Mutations of an antibody Fv against ribosomal protein uL29

The target is uL29, a protein of the large ribosomal subunit of Dehalococcoides mccartyi.

Target sequence: MNISDIRGLSDTEIKKKLEDSHKELFELRLKLSTRQLVNHRELPRVKNDIARILTVMRERELQIR

Starting Fv: VH: QVQLVQSGAEVKKPGASVKVSCKASGYTFTDYLIHWVRQAPGQGLEWMGYIYPGNGKTKYNEKFRGKATMTSDTSASTAYMELSSLRSDDTAVYYCARSEIKPGPLDYWGQGTTVTVSS VL: DIVMTQSPSTLSASVGDRVTITCKASQDIFFILAWYQQKPGKAPKLLISDTDDLESGVPSRFSGSGSGTEFTLTISSLQPDDFATYFCQQGYYTPWTFGQGTKLEIK

Predicted starting complex, target first:
Amino acid sequence: MNISDIRGLSDTEIKKKLEDSHKELFELRLKLSTRQLVNHRELPRVKNDIARILTVMRERELQIR
Amino acid sequence: QVQLVQSGAEVKKPGASVKVSCKASGYTFTDYLIHWVRQAPGQGLEWMGYIYPGNGKTKYNEKFRGKATMTSDTSASTAYMELSSLRSDDTAVYYCARSEIKPGPLDYWGQGTTVTVSS
Amino acid sequence: DIVMTQSPSTLSASVGDRVTITCKASQDIFFILAWYQQKPGKAPKLLISDTDDLESGVPSRFSGSGSGTEFTLTISSLQPDDFATYFCQQGYYTPWTFGQGTKLEIK
């Protein structure tokens, strides 16, 4: 999900998206710790999504965009 | 090359105030946060807050609200932190440090400013 | 506030040793954890961001791992330049918080 899509979310929607992304990250870490097959791009993708979500939340707090 | 250069050491009496500067170079000053971190003698690191020079907005660790005031001068690429009503337990090294807006590390640090408060 | 607890507080080791420093967060901070090195009289230096991302110019003998609430910094073969104090820092929740530090000493 790119940053412009995230910037279009309401405060409620962005919190929900953050929760969903954290759940996805937990599931990926569990799969990796048990050596299950995981697409090697999934962990970097989820980390990037969380970072973008948190960036937008910080921008709203600072009233940048 | 990113640099943060802080003002020199200060010796103050209790009740005085001090203003520490942090001059930034090597990057776009208004695109990054400037944080202030203190380290009392022999102690660990304590985050005090940040300023976003792009619009002057600040966030304080509530422990330091009322003690510290963070400002910036974009024309001079300089951040400031003023400490008021100094007490002996304000004696510490005060660092400025940079971060991106996204959550993450303090990637570049100033050299530190020692503030000594003695009676 | 998120409490970051490092262990051990002091670690004595010899050149060539493998050392491990742990950092425990009081809540899930996911992957947003940094490690810093500080030598006496100097500012902290960023070593590792986002749990395991080595900063440019940092020797490859340094590595980080962990997730959630428990993180480690490892030095695979200790060098004389590595004797310093190490701090972990979470950057997820304000206020940002640091561990109390681990002093790595010769011997």

The site is mostly helical and mixes nonpolar side chains (L25, I50, L54, L62) with charged ones (R29, K47, R58, E61). At the start, the light chain covers the region around H22, L25 and I50, while the heavy chain reaches from L54 to the loop residues Q63 and I64.

Antibody residues are marked heavy or light and numbered sequentially along each chain; unmarked residues are the target's. Structures and binding changes alike come from a model's prediction of each variant's interface, not from measurement. Each step mutates the parent, the best design so far.

Step 1. Light F30Y is predicted to be neutral. Either ring rests against H22 and L25. The added hydroxyl finds no partner, and a backbone hydrogen bond to R29 disappears at no evident cost. The parent is kept.

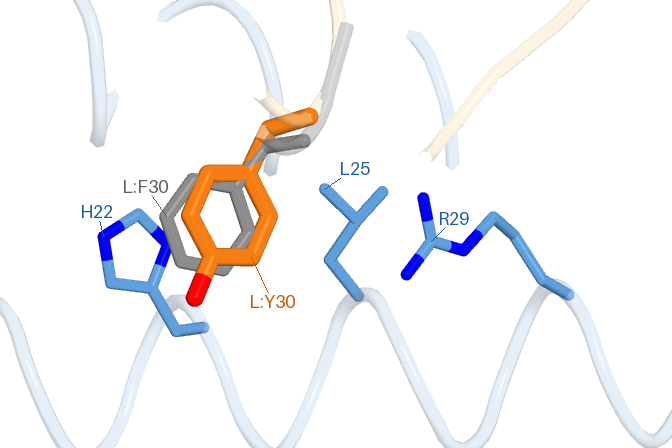
Light F30Y beside H22, L25 and R29, with the old side chain gray, the new one orange and target residues blue. Only one of the repeated predictions is pictured each time, with dashes for its possible hydrogen bonds; the text follows the consensus of the predictions, so the two can differ.

Step 2. Heavy K59R leaves predicted affinity about the same and is not adopted. Arginine keeps the positive charge and the salt bridge to E61. Heavy L33 also settles against R58, without apparent benefit.

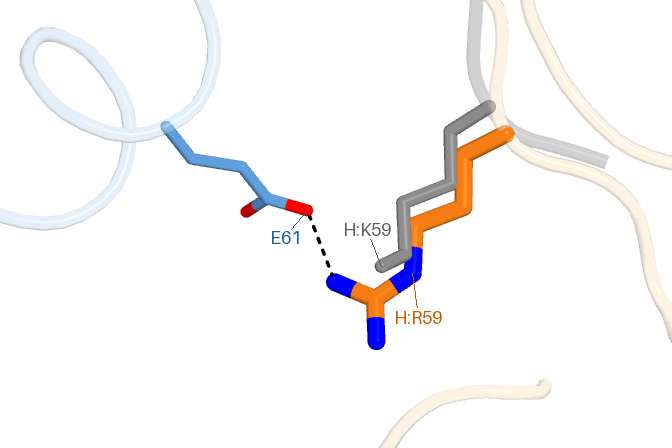
Heavy K59R with target E61.

Step 3. Heavy L33Q comes out behind in the prediction. The leucine only grazes R58 and L62, and the glutamine variant cannot be placed reliably. A preference for nonpolar character here is plausible, but the contacts do not establish the cause.

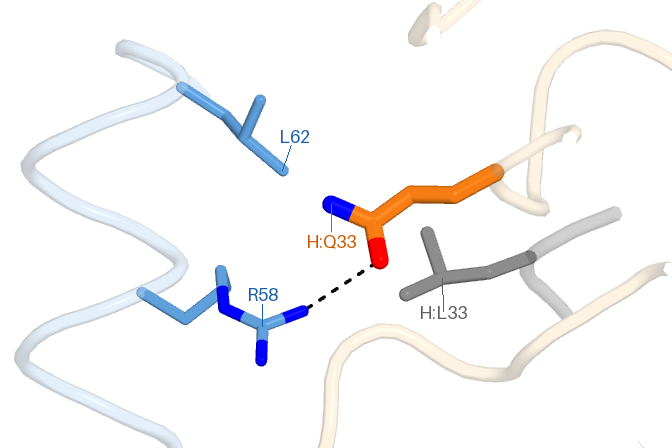
Heavy L33Q near target R58 and L62.

Step 4. The calculation is indifferent to heavy Y50F, and the tyrosine stays. Phenylalanine still lies against L62 and also reaches R58, which suggests that the hydroxyl is dispensable.

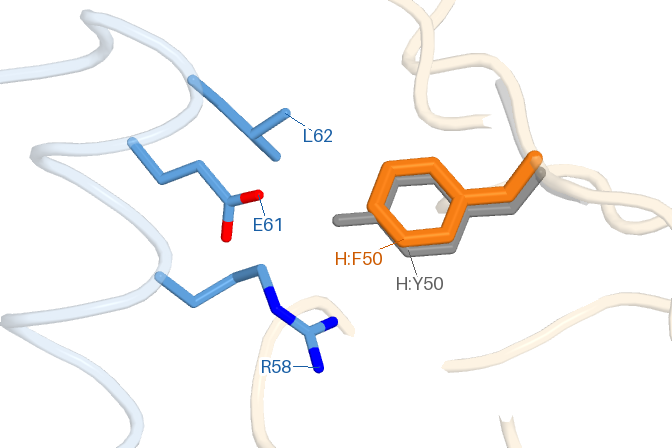
Heavy Y50F with target R58, E61 and L62.

Step 5. Heavy Y52F comes out level in the prediction, leaving the parent in place. Both rings cover the aliphatic pair L62 and I64, a role that appears to need no hydroxyl. Heavy Y50 loses touch with L62 without a clear penalty.

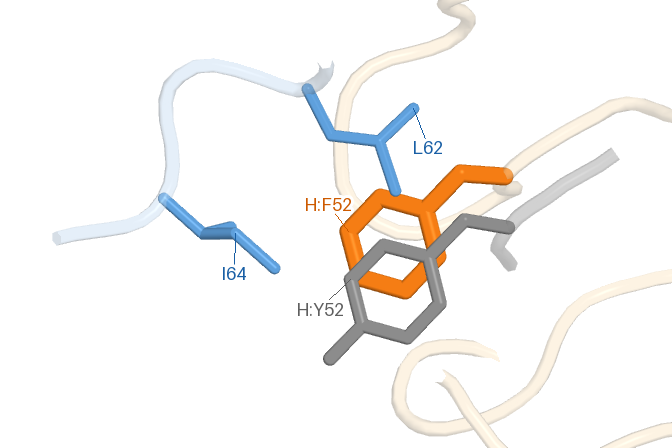
Heavy Y52F beside target L62 and I64.

Step 6. With heavy S99E, predicted affinity increases. The serine, in CDR-H3, has no stable contact with the target, whereas the longer, negatively charged glutamate forms a salt bridge with R58. Heavy P103 now leans on the same arginine. Charge pairing is the likely source of the gain, and this variant becomes the parent.

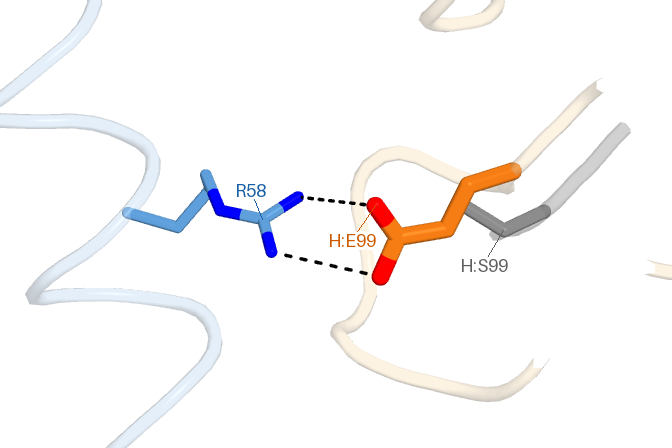
Heavy S99E with target R58.

Step 7. Light W96Y is favored by the calculation. Tryptophan at this CDR-L3 position hardly reaches R58, but tyrosine makes a hydrogen bond to it, and light I32 gains contact with L54. A phenolic oxygen can accept a hydrogen bond from arginine, whereas the indole NH is a donor, which may explain the preference. The mutation is carried forward with heavy S99E.

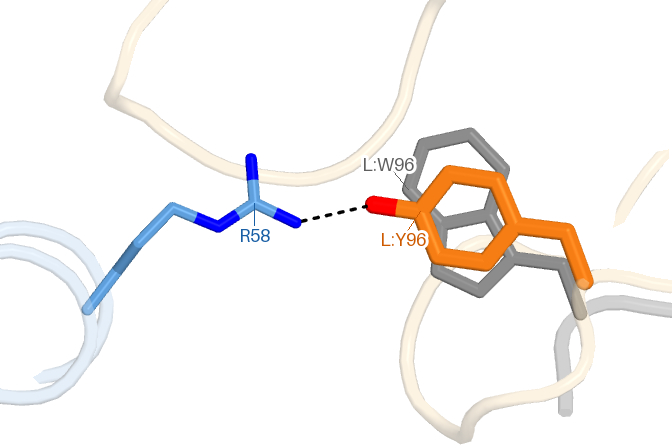
Light W96Y with target R58.

Step 8. Heavy K102L is predicted to be deleterious. In the current parent this CDR-H3 lysine lies against A51, as does its replacement, while heavy K57 loses its packing against Q63. Lysine's charge or flexibility may matter, though the local contacts offer no clear explanation.

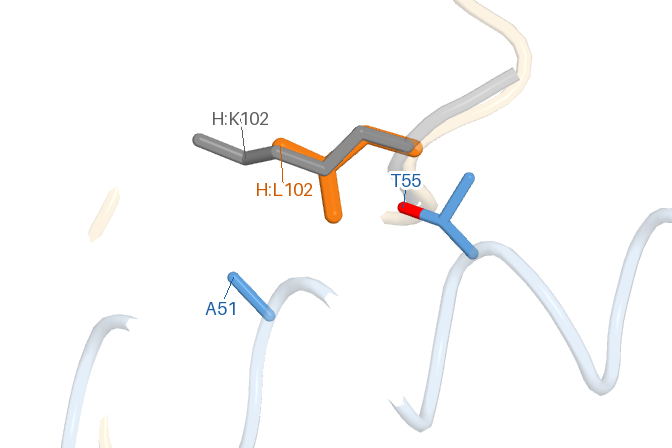
Heavy K102L near target A51 and T55.

Step 9. Predicted affinity decreases with heavy I101W. The isoleucine, also in CDR-H3, fits against T55 and R58, with a backbone hydrogen bond to the latter. Tryptophan gives up these interactions and merely brushes N48, A51 and T55. The indole is probably too bulky for the space.

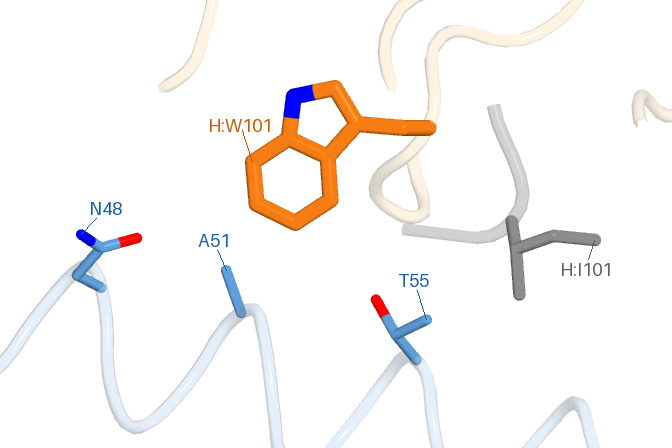
Heavy I101W with target N48, A51 and T55, the old binder laid onto the new pose.

Step 10. Heavy K57R is computed to be neutral and is not retained. Arginine preserves the packing against L62 and Q63 and the hydrogen bond to Q63, and adds another to the L62 backbone. An extra hydrogen bond need not raise predicted affinity.

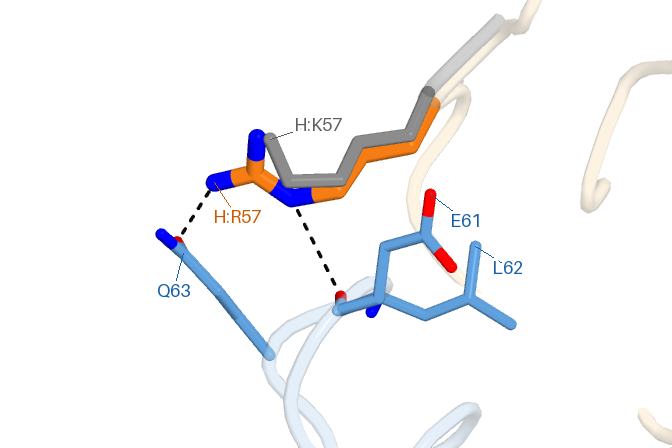
Heavy K57R beside target E61, L62 and Q63.

Step 11. The calculation disfavors heavy P103Y. Proline touches L54 and R58; tyrosine keeps L54 but trades R58 for A51. Heavy I101 also loses its packing on R58 and gains L62, which heavy Y50 relinquishes. Replacing a compact, rigid residue with a large aromatic one seems to disturb the fit of CDR-H3 around the arginine.

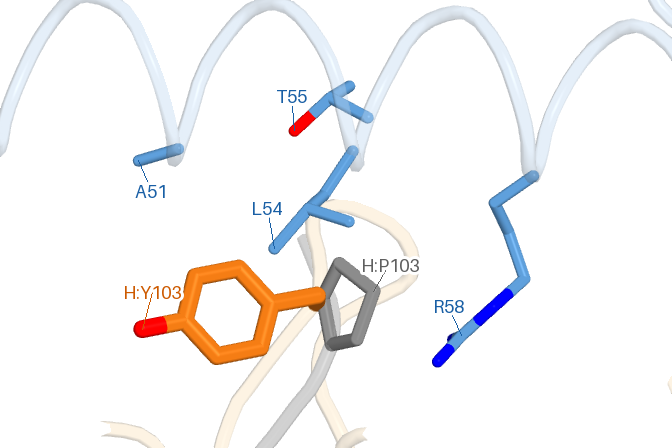
Heavy P103Y with target A51, L54, T55 and R58.

Step 12. Heavy K102F comes out far behind in the prediction. The side chain shifts from A51 to T55, and heavy I101 no longer rests on R58. Like leucine, phenylalanine removes the charge, and its rigid ring may additionally displace the neighboring residue, which would account for the larger loss.

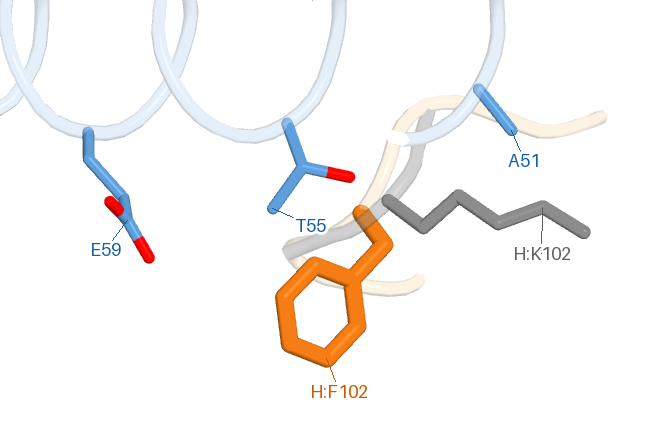
Heavy K102F near target A51, T55 and E59.

Step 13. Heavy I101E sharply decreases predicted affinity. Glutamate holds none of isoleucine's contacts with T55 and R58, and heavy P103 parts from R58 too. An acid near this arginine is thus not enough: heavy position 99 suits a carboxylate, while heavy position 101 appears to call for nonpolar packing.

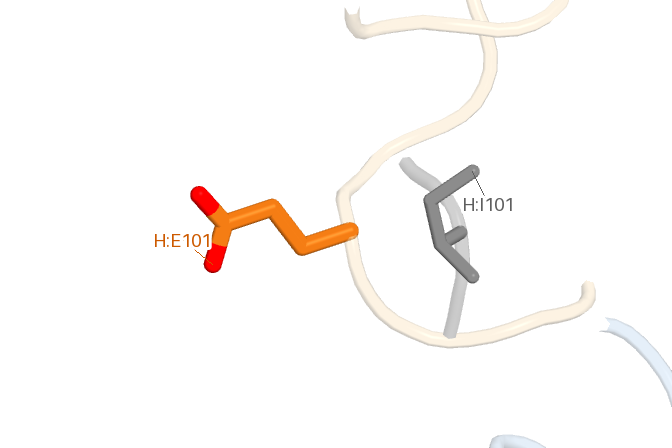
Heavy I101E, the old binder laid onto the new pose, with no target residue close enough to draw.

Step 14. Heavy L33E is computed to be strongly unfavorable. In this parent the CDR-H1 leucine sits against R58. The variant has no dependable modelled structure, so any explanation is tentative. As with glutamine, nonpolar surface is lost, and the new charge might also repel heavy E99.

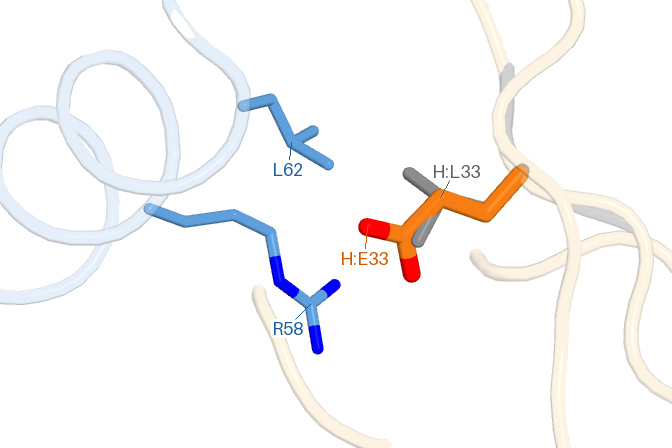
Heavy L33E with target R58 and L62, the variant laid onto the earlier design's pose.

Step 15. Heavy K59H makes little difference to predicted affinity, so lysine remains. The salt bridge to E61 becomes a hydrogen bond, suggesting that a polar partner suffices. Heavy K57 loses its packing against Q63 here too, so that loss alone is unlikely to explain step 8.

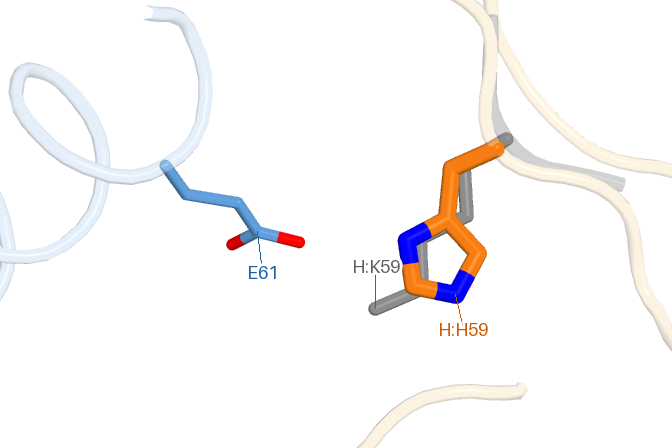
Heavy K59H with target E61.

Step 16. Light F30M is predicted to be beneficial. In the parent, this CDR-L1 phenylalanine touches only H22, whereas methionine reaches L18 and I50 as well. H22 also exchanges its hydrogen bond with light Y92 for one with light D28. A flexible, unbranched side chain probably follows this nonpolar surface better than a flat ring, and the mutation joins the parent.

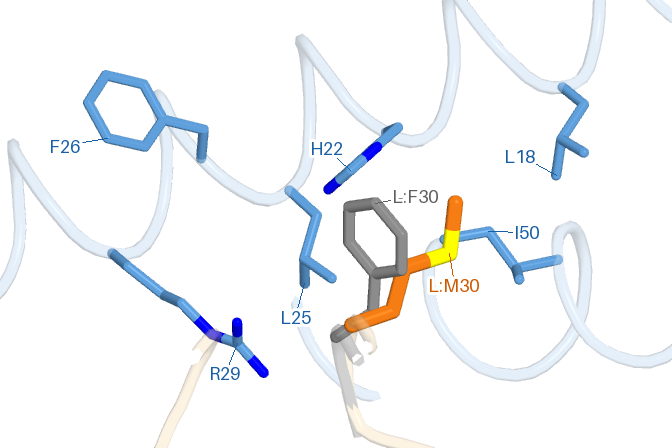
Light F30M among target L18, H22, L25, F26, R29 and I50.

Step 17. Heavy I101N is disfavored by the calculation. Asparagine is fairly close to isoleucine in size, yet keeps neither the packing on T55 and R58 nor the backbone hydrogen bond. Taken with tryptophan and glutamate, it suggests that this position needs both moderate size and nonpolar character.

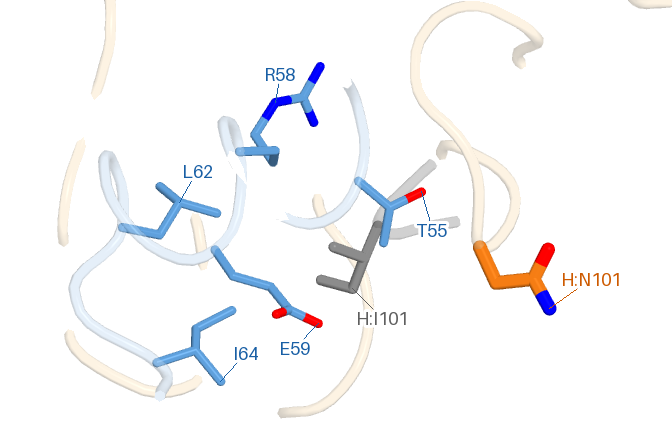
Heavy I101N with target T55, R58, E59, L62 and I64.

The best design is the variant from step 16, which combines heavy S99E with light F30M/W96Y. It comes out far ahead of the starting Fv in the prediction, although its interface is modelled with only moderate confidence.

Final Fv: VH: QVQLVQSGAEVKKPGASVKVSCKASGYTFTDYLIHWVRQAPGQGLEWMGYIYPGNGKTKYNEKFRGKATMTSDTSASTAYMELSSLRSDDTAVYYCAREEIKPGPLDYWGQGTTVTVSS VL: DIVMTQSPSTLSASVGDRVTITCKASQDIMFILAWYQQKPGKAPKLLISDTDDLESGVPSRFSGSGSGTEFTLTISSLQPDDFATYFCQQGYYTPYTFGQGTKLEIK

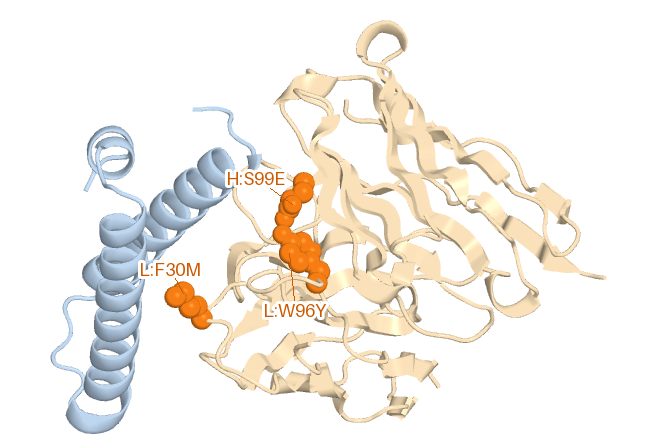
The final complex, with the target pale blue, the binder pale orange and side chains that differ from the start as orange spheres.

Above all, the predictions favor a binder that surrounds R58 with complementary groups: a carboxylate at heavy 99, a tyrosine hydroxyl at light 96, and compact nonpolar side chains at heavy L33, heavy I101 and heavy P103. On the patch formed by L18, H22 and I50, they prefer flexible methionine to an aromatic ring at light 30. Beside A51, lysine at heavy 102 fares better than either hydrophobic replacement.

The stretch from E61 to I64 is more tolerant, at least of similar side chains. It accepts tyrosine or phenylalanine at heavy 50 and heavy 52, lysine or arginine at heavy 57, and lysine, arginine or histidine at heavy 59. The calculations argue against large aromatics at heavy 101 to 103, and against amides or acids at heavy 33 and heavy 101, however close those positions lie to the positive charge of R58.